# Fitting a minibinder to the minor tail protein

This site on the minor tail protein mixes exposed strand backbone with nonpolar and charged side chains. A binder must replace the hydrogen bonds these groups make to water while matching their shape and charge. No assay stands behind this tutorial: every structure and every effect on binding is a model's prediction.

Target sequence: MAGATDAFKLAIVTAIGQQGALISLHSTDPGTTGANEISGGSYARKTTTWGAAAIISGGADNGKARIVGSTQQFNVPGGVAVNFYSVRKADGTFLYSRPLTPGATLNGDGVIDVTPEHIYDLSA

Starting binder, 94 residues: GEIEVFDPKKIYGKLNFTLSGKEQLKVIYLKEKEIYVFVWKDGSVTVLKKDGTLSIGPPSDDWKESLKTFVKNEVTKEELEEIIKLVEEILKKL

The two are predicted to dock like this:
Amino acid sequence: MAGATDAFKLAIVTAIGQQGALISLHSTDPGTTGANEISGGSYARKTTTWGAAAIISGGADNGKARIVGSTQQFNVPGGVAVNFYSVRKADGTFLYSRPLTPGATLNGDGVIDVTPEHIYDLSA
Amino acid sequence: GEIEVFDPKKIYGKLNFTLSGKEQLKVIYLKEKEIYVFVWKDGSVTVLKKDGTLSIGPPSDDWKESLKTFVKNEVTKEELEEIIKLVEEILKKL
Repeated sequence: MAGATDAFKLAIVTAIGQQGALISLHSTDPGTTGANEISGGSYARKTTTWGAAAIISGGADNGKARIVGSTQQFNVPGGVAVNFYSVRKADGTFLYSRPLTPGATLNGDGVIDVTPEHIYDLSA
Repeated sequence: GEIEVFDPKKIYGKLNFTLSGKEQLKVIYLKEKEIYVFVWKDGSVTVLKKDGTLSIGPPSDDWKESLKTFVKNEVTKEELEEIIKLVEEILKKL
């Protein structure tokens, strides 16, 4: 089977993390524009700090590269669905999104924390 | 502390939130710490902490690393090992 070197996989996932670190939460699919960001209460976007990329050892992701962002705690108003997060440049420019599976809706104001991550392999 | 495993239906209406997007398989509850670990049919985990903080994130195929991250500084090493063992047992039944 064709594949990629660890060095290449680490470089790619690192480059993804370098694109941006500002995290927003969304009720439904942000699409390609960053639509459907939640609002209200004390909600504010949060900046993650990406850690060092590493090769996953073991499990279904064995051999893939992973980068993990520091956990960010978001204040979320009650009744607001949280189903996606997005990653943005520091100036707010939308880059991409990831689903939160599961999503959550709080019955009253509360805190949701999110640990952003990327996993990369060359699917060949 | 005491650790319980039960069907998600037993806590229906007891929690101040709704989860969506996946079918839950079991709940692991750490009684002394008041931490709930939700185990999903796809092998992912979600954590509700004592202070009401809900840890959700994109699923990782490495649920052990996700679990460790979510409960960092919340549980003892022994508790973490027991939770991992319980998740493994739950997932074997899939």

Each round is compared with the parent sequence, the best design so far. Residues belong to the binder unless marked as the target's.

## Round 1: F17I

Problem: F17, on strand 2, rests against target L106. How does the smaller isoleucine compare?

Solution: It ranks better and joins the parent sequence. I17 still meets target L106, P58 reaches target T115, and D61 moves away from the like-charged target D61. Isoleucine's preference for strands may contribute.

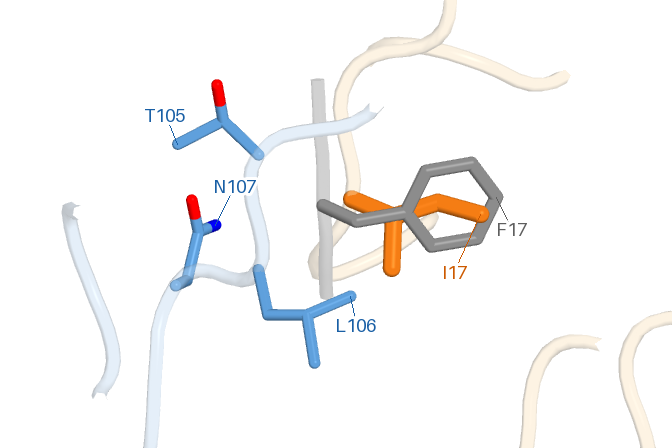
F17I beside target L106, with the old side chain gray, the new one orange and target residues blue. Here and below, any dashes link polar atoms that lie close in one sampled model; the text counts only contacts that most of the models share.

## Round 2: G13V, W40Y, S55D

Problem: Loop residue G13 has no lasting target contact, W40 on strand 4 touches target P102, and S55 on strand 6 hydrogen-bonds to target D113. What if all three change?

Solution: The variant ranks far worse. It cannot be placed reliably on the target, and this round alone cannot single out a cause.

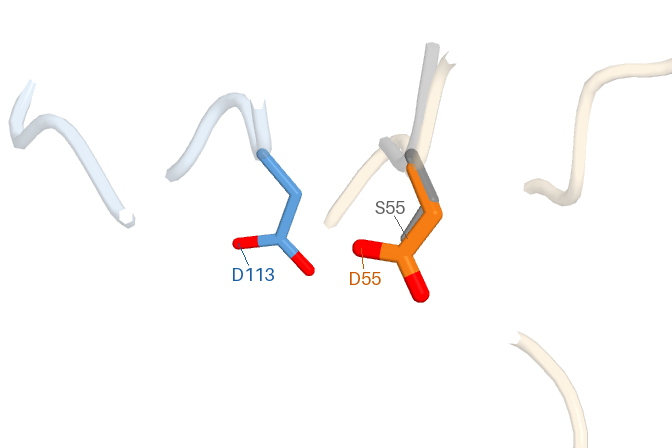
S55D near target D113, overlaid on the parent's pose.

## Round 3: W40Y

Problem: Can tyrosine stand in for W40 against target P102?

Solution: The replacement is computed to be strongly unfavorable, leaving no dependable binding geometry. Tryptophan's broader aromatic face probably covers the proline ring better.

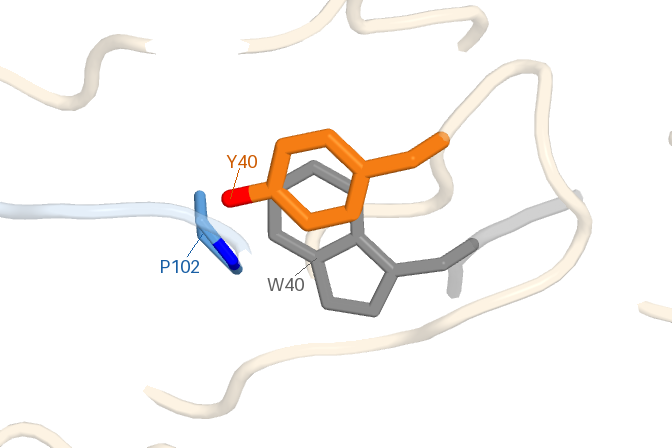
W40Y beside target P102.

## Round 4: L15Y, L19A, I56V

Problem: Loop residue L15 grazes target N107, and L19 on strand 2 covers target P102 and A104. I56, in a loop, meets target L100 and I112 and makes backbone bonds to target D113 and T115. What follows from enlarging the first and shrinking the others?

Solution: The set is predicted to destabilize the complex greatly, and placement becomes uncertain. Lost nonpolar packing is plausible, though the effects are not separated.

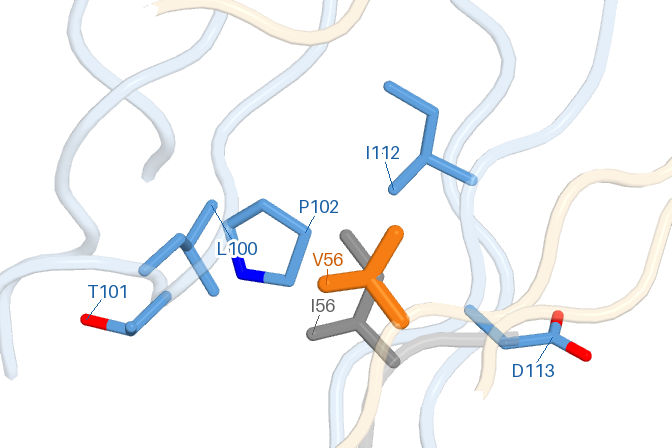
I56V with target L100, P102 and I112.

## Round 5: T46A

Problem: T46, on strand 5, only brushes target P102. What does trimming it to alanine do?

Solution: T46A is computed to be favorable and is carried forward. A46 packs against target P102, and S20 gains hydrogen bonds to target N83 and G103, although K22 and P58 lose contacts. A lone methyl group may let the proline settle closer.

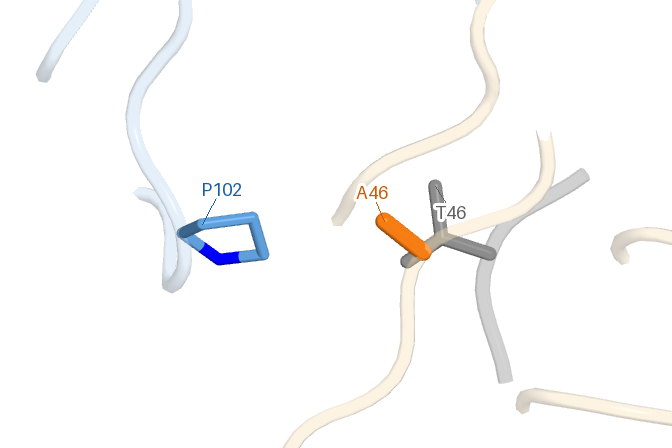
T46A beside target P102.

## Round 6: S55Y

Problem: S55 hydrogen-bonds to target D113. Can tyrosine's hydroxyl serve instead?

Solution: S55Y ranks far worse, with no convincing docked arrangement. The ring probably adds too much bulk and carries the hydroxyl too far out.

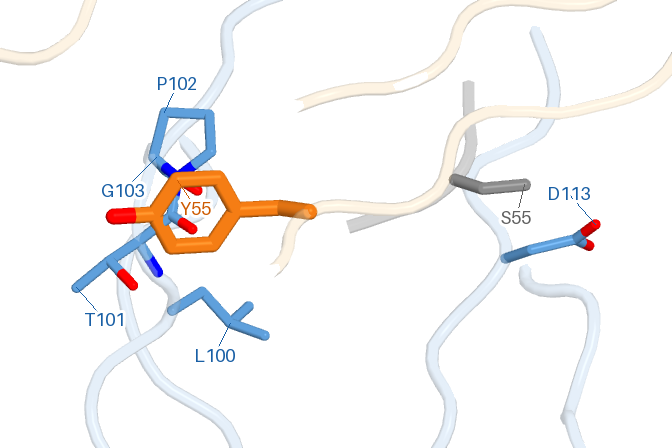
S55Y on the parent's pose, with target L100 to G103 and D113.

## Round 7: L54F, D61Y, E65I

Problem: L54 on strand 6 pairs its backbone with target V111 and D113. Loop residue D61 hydrogen-bonds to the backbone of target A60 and D61, while E65 on helix 1 skims target R66. How do more hydrophobic side chains fare?

Solution: Together they are computed to be highly unfavorable. F54 keeps the pairing and touches target A104, Y61 meets target I119, and I65 meets target D61 and R66. Contacts lost at L19, S44 and T53 may outweigh these gains.

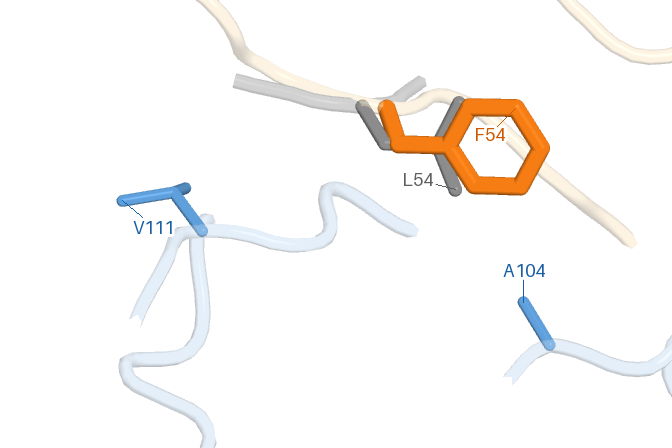
L54F with target A104 and V111.

## Round 8: S20H

Problem: S20, in a loop, hydrogen-bonds to target N83 and G103. What does histidine change?

Solution: The ranking is about level, so the parent sequence stays. H20 keeps both partners and adds target A81, A104 and T105, while L19 loses target A104. The changes may cancel.

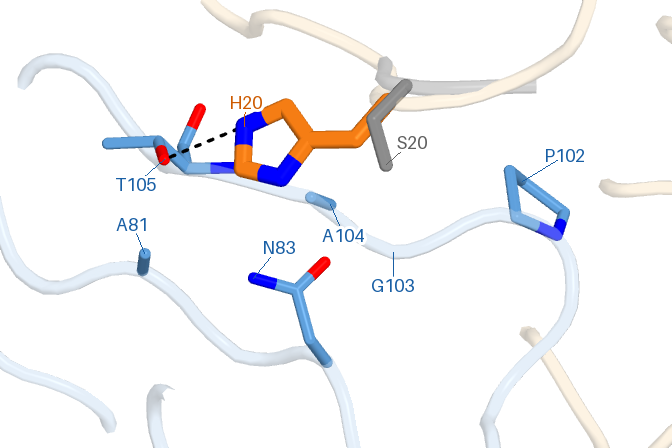
S20H among target A81, N83, G103 and T105.

## Round 9: S20K, Y29K, S55D

Problem: S20 bonds to target N83 and G103, S55 bonds to target D113, and Y29 on strand 3 has no regular target partner. What if each becomes charged?

Solution: The combination ranks far worse and finds no reliable placement. Repulsion between D55 and target D113 is one candidate, but the lysines could also matter.

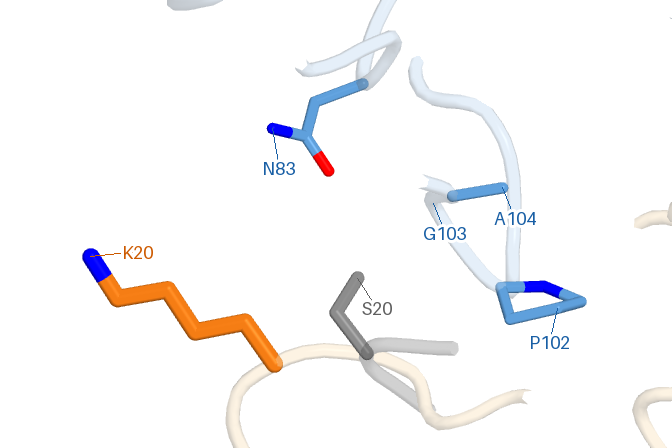
S20K on the parent's pose, near target N83 and G103.

## Round 10: G57E

Problem: Loop residue G57 shares a backbone hydrogen bond with target T101. What happens when it gains an acidic side chain?

Solution: G57E is predicted to destabilize the complex severely. Its contacts cannot be assigned, but the loop may need glycine's small size or backbone freedom.

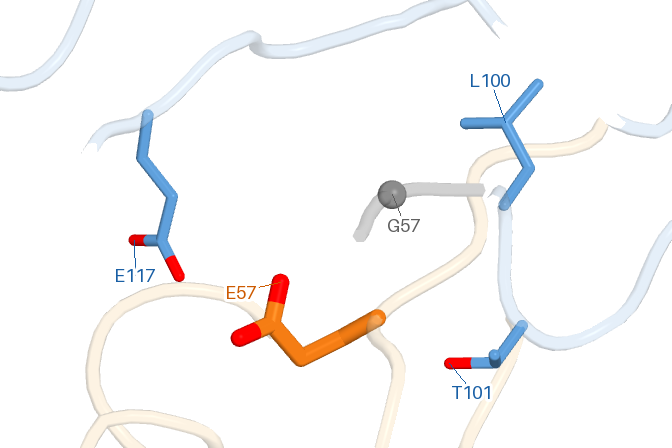
G57E on the parent's pose, with target L100, T101 and E117.

## Round 11: S20N, A46T, G57R

Problem: S20 engages target N83 and G103, A46 target P102, and G57 target T101. How do three larger polar residues compare?

Solution: They rank far worse, without a trustworthy pose. Undoing T46A and losing the glycine are both plausible costs, and the effect of N20 is unknown.

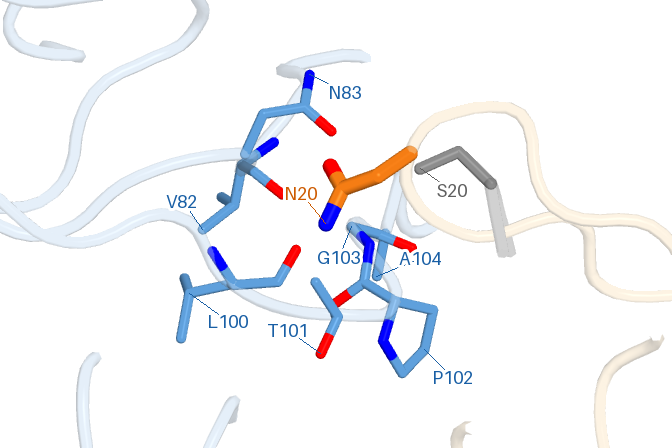
S20N on the parent's pose, near target N83 and G103.

## Round 12: S55D

Problem: S55 bonds to target D113. What does aspartate do on its own?

Solution: It is computed to be very unfavorable, and no clear arrangement emerges. Two neighboring carboxylates probably repel, which could suffice to explain rounds 2 and 9. Taken with S55Y, this suggests a need for a small, uncharged residue.

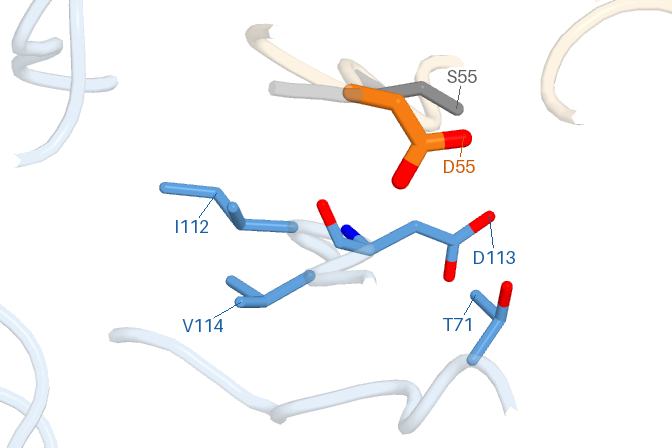
S55D on the parent's pose, with target T71 and I112 to V114.

## Round 13: L54P

Problem: L54 contacts target V111 and D113 through its backbone. How does proline fare here?

Solution: L54P ranks far worse, and its docking is unresolved. Proline lacks an amide hydrogen, so it likely interrupts the strand pairing.

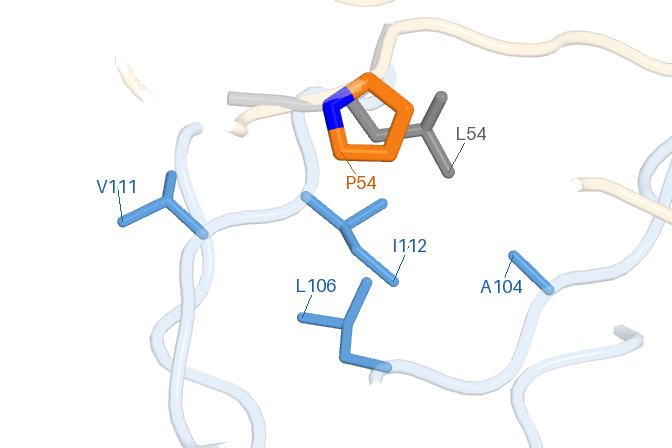
L54P on the parent's pose, near target V111 and I112.

## Round 14: S60K, W63P, F70Y

Problem: Loop residue S60 lightly touches target R66 and E117. On helix 1, W63 has no persistent target contact and F70 grazes target T115. What do these replacements do together?

Solution: They are predicted to stabilize the complex, and all three enter the parent sequence. K60 forms a salt bridge with target E117, while P63 and Y70 hold no steady contacts. I17 loses target L106, and D62 its bridge to target R66. The new charge pair may explain the gain, but it is not tested alone.

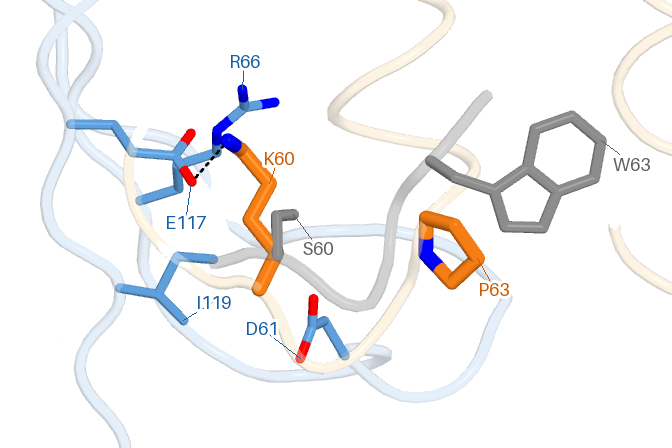
S60K and W63P with target D61, R66, E117 and I119.

## Round 15: K64R

Problem: The binder's K64, on helix 1, makes no sustained target contact. Does switching to arginine matter?

Solution: The variant ranks far worse. R64 also lacks a target partner, yet the binder shifts, and N16 and L19 lose packing. Local contacts do not explain why.

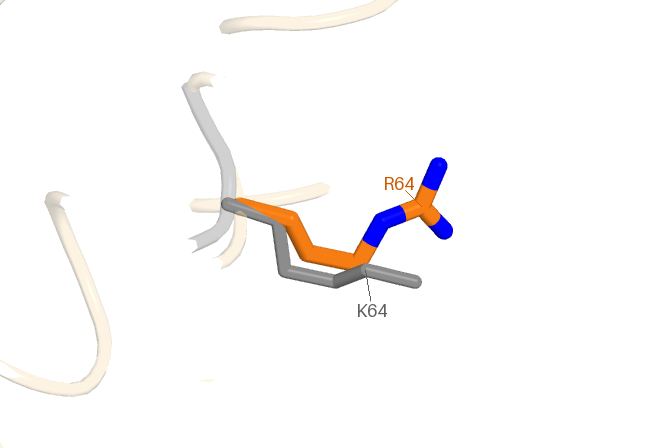
K64R, with the old binder laid onto the new pose.

## Round 16: D62L

Problem: Loop residue D62 just reaches target G59 and D61. What does leucine offer?

Solution: The replacement is computed to be roughly neutral and is not kept. L62 lies against target G59 and I17 regains target L106, apparently for little net benefit.

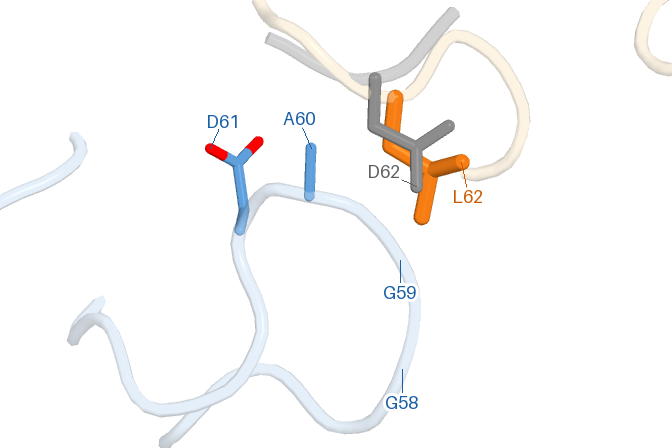
D62L beside target G58 to D61.

## The best design and what the target wants

The best design carries F17I, T46A, S60K, W63P and F70Y. It ranks far better than the start, with a confidently predicted interface.

Final sequence: GEIEVFDPKKIYGKLNITLSGKEQLKVIYLKEKEIYVFVWKDGSVAVLKKDGTLSIGPPKDDPKESLKTYVKNEVTKEELEEIIKLVEEILKKL

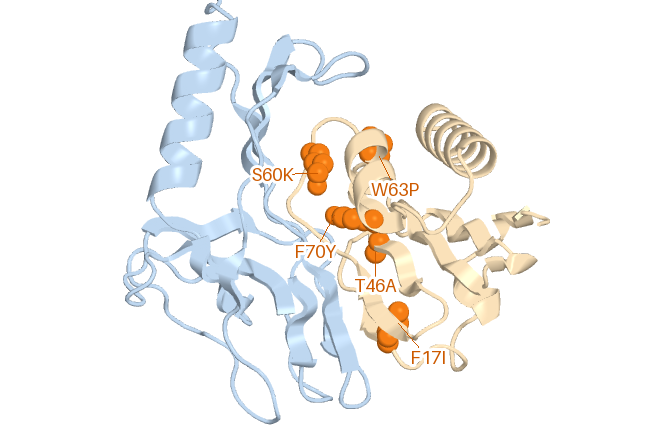
The final complex, with the target pale blue, the binder pale orange and side chains that differ from the start as orange spheres.

The predictions favor backbone pairing along two stretches: binder positions 16, 18 and 20 with target N107, T105 and G103, and positions 54, 56 and 57 with target V111, D113 and T101. Around target P102 they favor broad, aromatic W40 and small A46, accompanied by aliphatic L19 and I56. Isoleucine is preferred to phenylalanine at 17, while 20 accepts serine or histidine. In the best model, K49 and S55 meet target D113, and K60 meets target E117.

The predictions argue against tyrosine at 40, proline at 54, bulk or negative charge at 55, replacing G57, and arginine at 64. Extra contacts alone do not ensure stronger predicted binding.